# Side-chain swaps in a minibinder for a STAT3-like protein

Target, signal transducer and activator of transcription 3-like (Euteleostomi; possibly a single domain): MGLRENMAGKGFSFWVWLDNIIDLVKKYILALWNEGYIMGFISKERERAILSTKPPGTFLLRFSESSKEGGVTFTWVEKDISGKTQIQSVEPYTKQQLNNMSFAEIIMGYKIMDATNILVSPLVYLYPDIPKEEAFGKYCRPESQEHPEADPEDLELQVRSF

Starting binder, 90 residues: MFNLSENIEYIRELLKEEEKEGLVEAAERIEELLEELEKRVKNESKKSFIQELRSFVKEEKELIKELPPEIIVEDFLILLEFLEVFFGNV

Structure prediction before any mutation:
């Protein structure tokens, strides 16, 4: 009775939540789950403990337990103005939102306003230390992966383009 | 050799009759399946999911005598689909 009707004190069934998480994963994030990029059940205390030892821009992915519909979210490390470490999270992304934009594209394009009103990209390394471009670039459309290149293959392609 | 799909199909067959004796056997087979998956899975986050599922199955098993069989069947079918989707590559 307890967990069937009151998951995490929220008044909904674990089984209902699990069914919605299955649907979310199957339709929107199966590749990321198979890579092992998404933390399973993790307490906020453990999340904070493992991230507090990491450099700014380190983030992790996890399932949300905040509503019966489920969701996926990320939590990251940043430094405040005084140099003190802070742990930040976003509102969970739902199936409805993931239908509009893939989670990999959301992560790769996520920006915040810093204290000087400049847009910055706070996500840099997927926990424990994988550059986000390495983890997610292969799941994004080519134009969203544009960045400066010193790769000899890119130079060779420029020579051939005519 | 361990075969997740074969274990899942066997348990689905046990669930078709919607009878309490079959549900008890299904629960025990699910507990064994989860124990075997826990041994084989290396990723700590995936292992943590299995540990939580084992706890939920243990609680659900105790409810077989109190709930209509179709409710237990529905919950176990959700769990089996979860294993196929989340652990089909183990």
């Amino acid at each position: 009775m307890g967990l069937r009707e009151n998951m995490a004190g929220k008044g909904f069934s674990f089984w209902v939540w699990l069914d919605n998480i299955i649907d979310l994963v199957k339709k929107y994030i199966l590749a990321l789950w198979n890579e092992g990029y998404i933390m399973g059940f993790i307490s906020k205390e453990r999340e904070r403990a493992i991230l507090s030892t990491k450099p700014p821009g380190t983030f992790l992915l996890r399932f949300s337990e905040s509503s019966k519909e489920g969701g996926v979210t990320f939590t990251w490390v940043e430094k405040d103005i005084s140099g003190k470490t802070q742990i930040q999270s976003v509102e969970p992304y739902t199936k409805q939102q993931l239908n509009n934009m893939s989670f990999a594209e959301i992560i790769m394009g996520y920006k915040i306003m810093d204290a000087t009103n400049i847009l910055v990209s706070p996500l840099v390394y997927l926990y424990p230390d994988i550059p986000k471009e390495e983890a997610f670039g292969k799941y994004c459309r080519p134009e969203s992966q544009e960045h400066p290149e010193a790769d000899p293959e890119d130079l060779e392609l420029q020579v051939r383009s005519f | 050799m361990f075969n997740l799909s074969e274990n899942i199909e066997y348990i689905r067959e046990l669930l078709k009759e919607e009878e309490k004796e079959g549900l008890v056997e299904a629960a025990e087979r699910i507990e064994e399946l989860l124990e075997e998956l826990e041994k084989r899975v290396k990723n700590e986050s995936k292992k943590s999911f299995i540990q939580e599922l084992r706890s939920f199955v243990k609680e659900e098993k105790e409810l077989i005598k109190e709930l209509p069989p179709e409710i237990i069947v529905e919950d176990f079918l959700i769990l089996l689909e979860f294993l196929e989707v989340f652990f089909g590559n183990v």

The site was largely helical, with a hydrophobic stretch of target F14, W15, L18, I22, W33, F41 and F63, bordered by charged residues such as R4, D19 and K26. The binder faced it with helix 3, including positions 45 to 63, and helix 4, including 75 to 86.

All structures and binding effects here were computed, not measured. Each candidate was made from the best design so far, the incumbent, and compared with it.

## Around target R4, F14 and W15

The first candidate was D75N. Binder D75 had formed a salt bridge with target R4 and rested against W15. The swap gave a predicted gain and became the incumbent. N75 stayed on W15, while binder E59 took over the bridge to R4. A neutral side chain may have suited the indole better, with the arginine still paired.

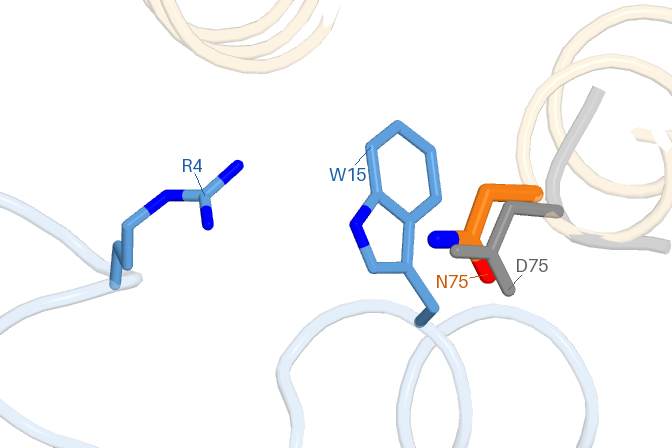
D75N with target R4 and W15; in close-ups the old side chain is gray, the new one orange and target residues blue. Dashes in these pictures mark polar contacts in a single prediction; the text follows the consensus of the predictions, so the two can differ.

Next came E52Y/E59W/N75W. Binder E52 had grazed target L3, E59 had paired with R4, and N75 had lain on W15. Predicted binding was weaker. Y52 reached target F14, W59 lay against R4, and W75 touched E5 and W15. The added rings may not have repaid the lost salt bridge, though no swap could be blamed individually.

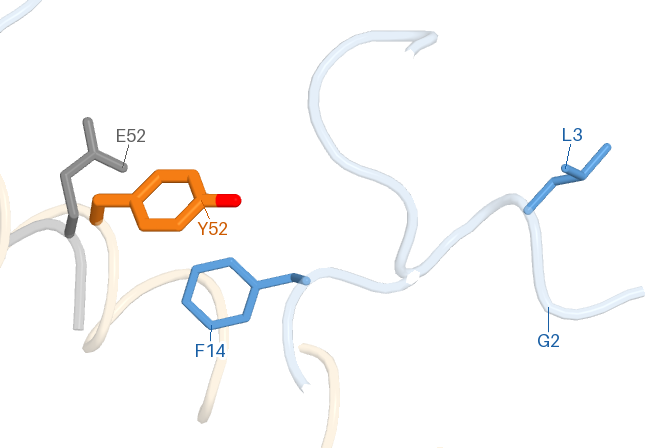
E52Y with target G2, L3 and F14.

E59D shortened the binder acid paired with target R4. It was predicted to be tolerated, and the incumbent stayed. D59 kept the bridge and binder S55 gained a hydrogen bond to R4, suggesting that the flexible arginine accommodated either length.

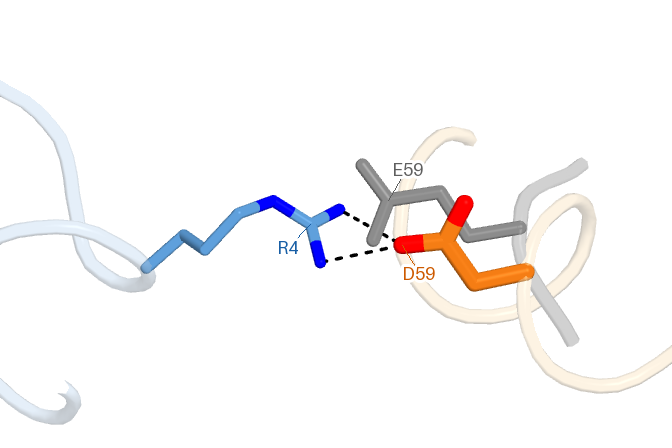
E59D with target R4.

E60F replaced a binder glutamate that lay against target W15. The result was a large predicted loss. F60 still touched W15, but binder L53 lost F14, L79 lost W15, and the E59 bridge to R4 broke. The ring probably unsettled its neighbors.

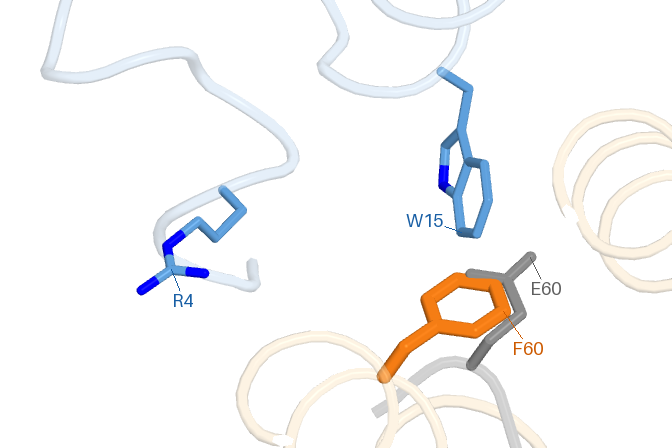
E60F with target R4 and W15.

## Helix 4 and the adjoining helix 3

In E59M/E81D/V85A, binder E59 had bridged to target R4. E81 had touched I22 and bridged to K26, close to the like-charged D19, and V85 had leaned on K26. This candidate was less likely to bind, by the model. M59 stayed against R4, but D81 and A85 only brushed the target, and binder F86 lost I21 and F63. Lost salt bridges and thinner packing could both have contributed.

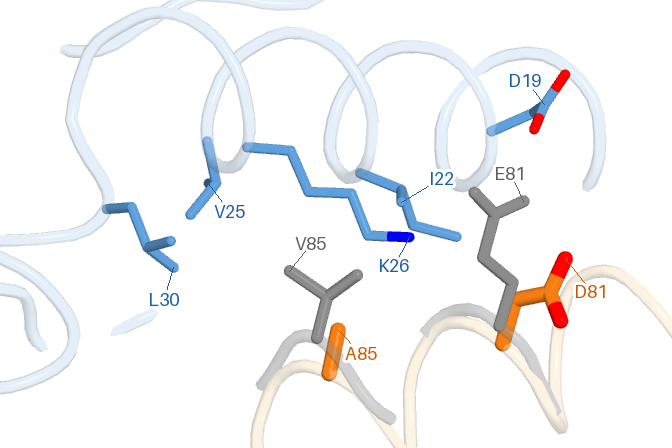
V85A and E81D with target D19, I22, V25, K26 and L30.

N75F put a benzene ring where the binder's amide had met target W15. It was predicted to be severely damaging. F75 also lay on W15, and the contacts did not explain the drop. Together with the earlier tryptophan candidate, it hinted that this position disfavored greasy bulk.

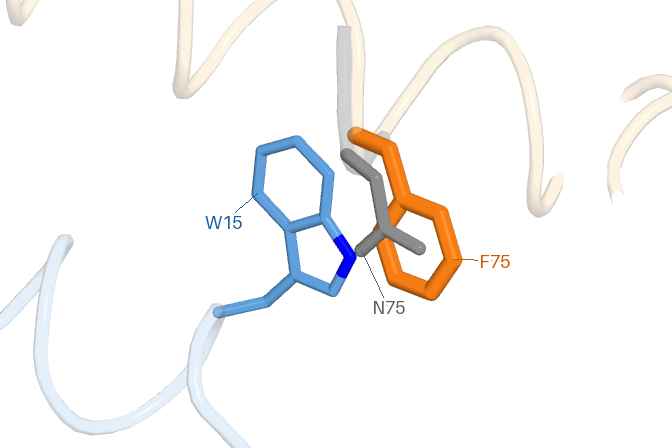
N75F with target W15.

## Along helix 3

F56H altered a binder ring that touched target L3, R4, F14 and W15. Predicted binding was essentially unchanged, so F56 remained. H56 retained F14 and W15, although the E59 bridge to R4 disappeared. Position 56 apparently did not require a strongly hydrophobic side chain.

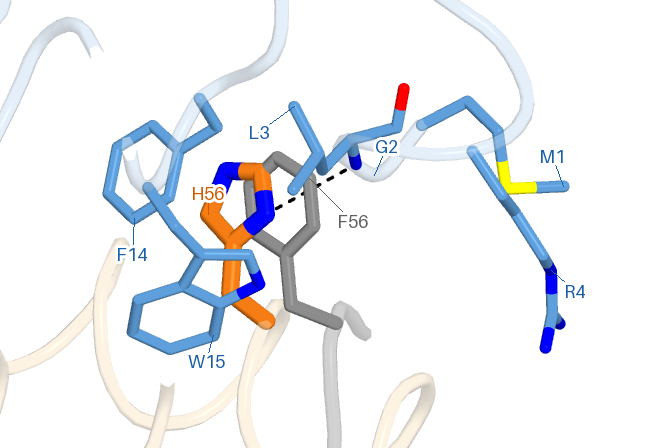
F56H with target L3, R4, F14 and W15.

F49R/E60Q/L79N changed binder F49, which had sat on target F41, along with E60 and L79, both against W15. Predicted binding was far weaker, and the model could not place the binder reliably. Making two hydrophobic residues polar was a plausible cause, but the swaps were not separated.

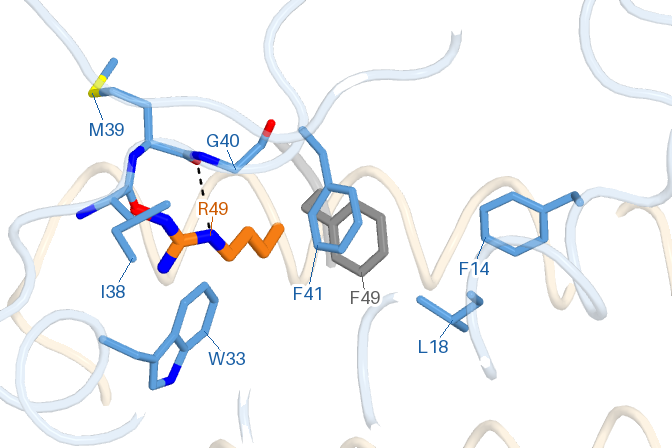
F49R with target F14, L18, W33 and F41.

S45D changed a binder serine that had rested on target M39. The swap was predicted to be advantageous and was carried forward. D45 touched I42 and formed a salt bridge with R46, while binder F49 gained F14, W17 and L18. The new charge pair may have held this end of the helix so that F49 settled into the hydrophobic surface.

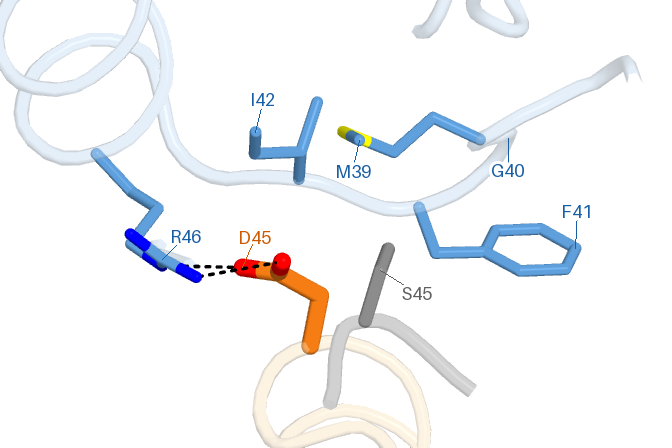
S45D with target M39, F41, I42 and R46.

## The flanks at target K26 and R4

E81F removed the binder acid that touched target I22 and paired with K26 near D19. A predicted loss followed. F81 lay against I22 and K26, so the salt bridge was seemingly worth more than the ring's packing and any relief from repulsion by D19.

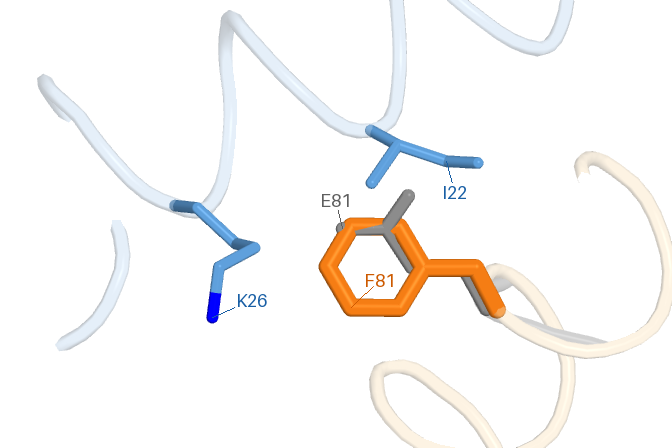
E81F with target I22 and K26.

F56E/E59Y/N75H came next. Binder F56 had touched target R4, F14 and W15, E59 had bridged to R4, and N75 had lain on W15. Predicted binding was stronger, making this the incumbent. E56 now bridged to R4, despite sitting near target E5, and Y59 lay against the arginine. H75 hydrogen-bonded to W15 as binder E60 let go of it. The set seemed to give both R4 and W15 new polar partners, but no single swap could be credited.

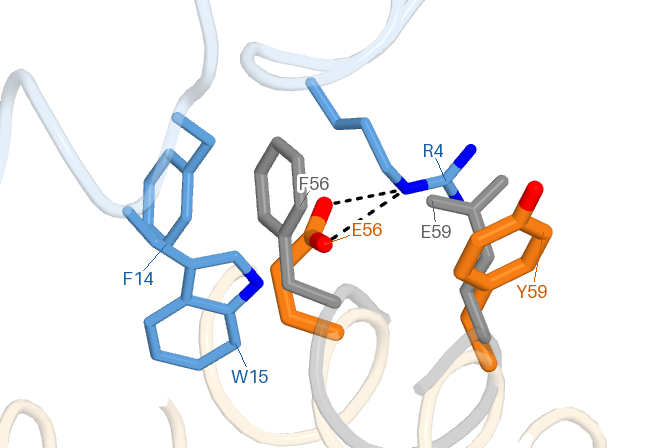
F56E and E59Y with target R4, F14 and W15.

In L53I/Y59H/E81F, binder L53 had touched target F14, Y59 had touched R4, and E81 had lain on I22 and bridged to K26. The model made this candidate much less likely to bind. I53 reached F14 and L18, and H59 stayed on R4, but the K26 bridge was gone and binder D45 lost packing against I42 and R46. E81F had been unfavorable alone; the other swaps may have deepened the loss.

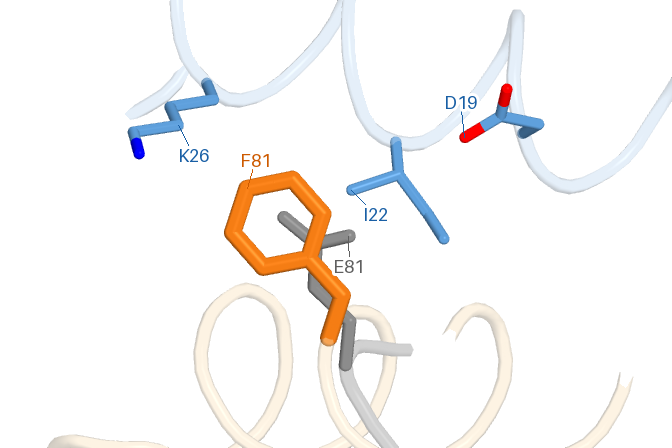
E81F with target D19, I22 and K26.

## From target F14 to R46

L53A trimmed the binder leucine resting on target F14. It was predicted to be damaging. A53 made no lasting contact, binder F49 lost W17, and F86 lost its backbone hydrogen bond to W33. A methyl group was probably too short to support this patch.

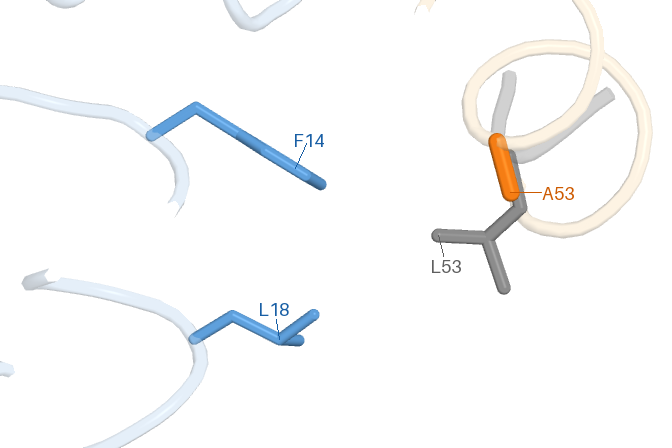
L53A with target F14 and L18.

E56D shortened the binder acid that bridged to target R4 and touched F14. The prediction hardly moved, and E56 was kept. D56 held the bridge and no longer sat near target E5, but it lost F14. Keeping the charge pair likely mattered more than length.

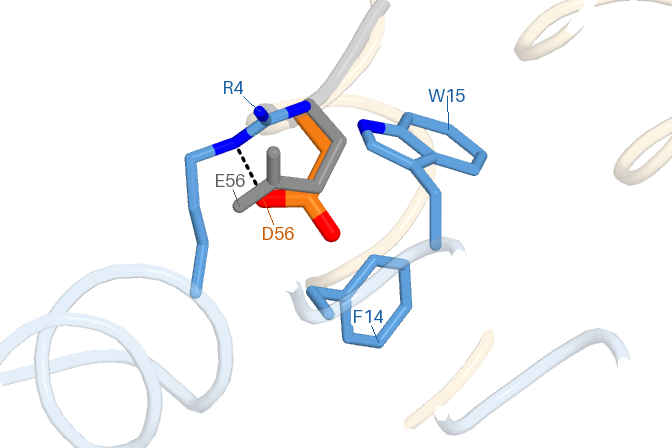
E56D with target R4, F14 and W15.

D45Q neutralized the binder residue that touched target I42 and paired with R46. Predicted binding was weaker. Q45 lay on I38 and M39 instead, and binder F49 lost W17 and L18. This mirrored S45D, supporting the inference that the R46 bridge helped seat F49.

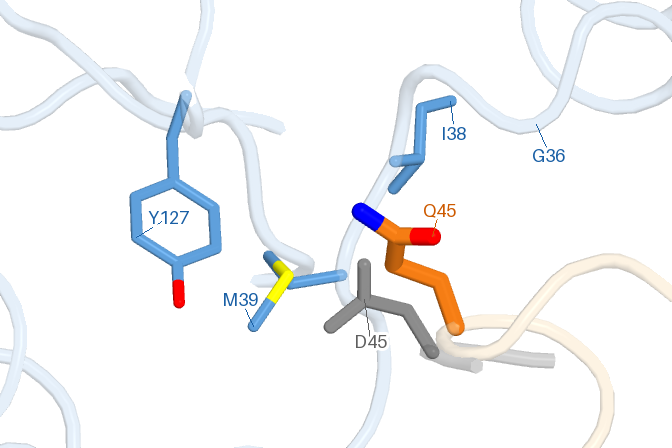
D45Q with target G36, I38, M39 and Y127, the old binder laid onto the new pose.

## From target W15 to K26

I78L rearranged a binder side chain lying across target W15, L18 and D19. It was predicted to be tolerated but did not displace the incumbent. L78 kept those neighbors and added I22, while binder F49 lost F14 and L18. Either branched shape appeared to fit.

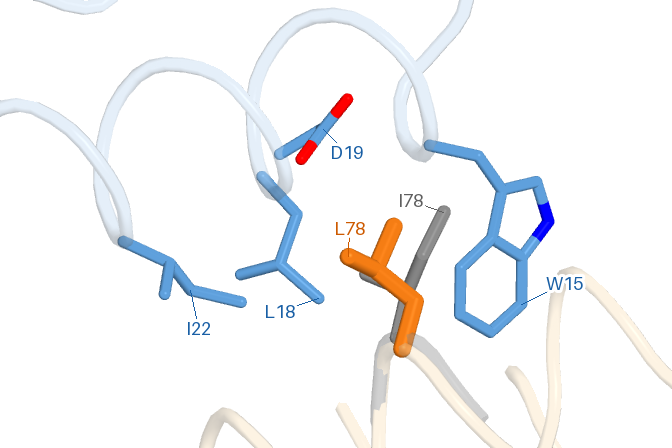
I78L with target W15, L18, D19 and I22.

In E52L/L79F/V85Y, binder E52 had skimmed target G2 and L3, L79 had met W15, and V85 had met K26. The predicted loss was large. L52 touched L3, F79 stayed on W15, and Y85 kept K26 and added a backbone hydrogen bond to W33. However, binder K46 lost W33, and F49 lost F14 and W17. The larger side chains may have shifted the binder, though their separate effects were unknown.

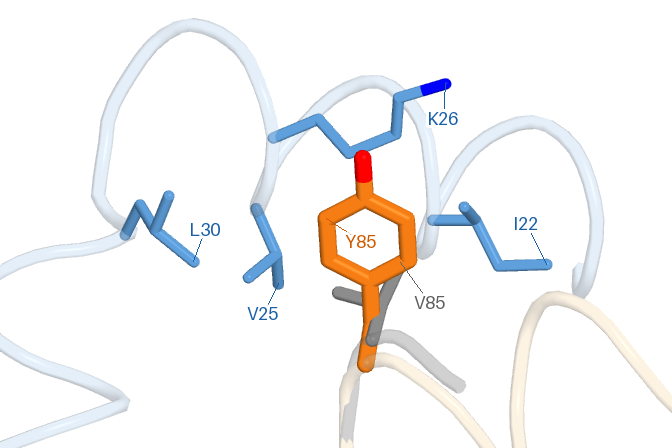
V85Y with target I22, V25, K26 and L30.

## The whole interface

The best design was the incumbent from F56E/E59Y/N75H. It differed from the start by S45D/F56E/E59Y/D75H, with far stronger predicted binding and a confidently modelled interface.

Final binder: MFNLSENIEYIRELLKEEEKEGLVEAAERIEELLEELEKRVKNEDKKSFIQELRSEVKYEKELIKELPPEIIVEHFLILLEFLEVFFGNV

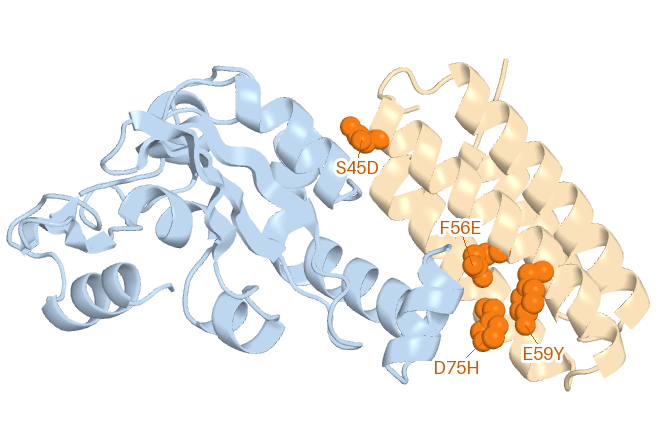
The final complex, with the target pale blue, the binder pale orange and side chains that differ from the start as orange spheres.

Against this target, the predictions favored a hydrophobic center with acids at its edges. Binder F49 and L53 covered the patch around target F14, while I78, L79, F82 and F86 ran from W15 through I22 to W33 and F63. Position 53 needed more than alanine, and 78 accepted leucine. F82 and F86 were never swapped, so their importance was inferred from contacts.

At the edges, the model favored an acid at binder 45 for target R46, glutamate at 81 for K26, and an acid of either length at 56 or 59 for R4. Beside target W15, binder 75 did best with a polar, uncharged side chain: asparagine, or histidine alongside E56 and Y59. The changes to avoid were phenylalanine at 60, 75 or 81, loss of the charge at 45 and, less certainly, polar replacements at 49 and 79.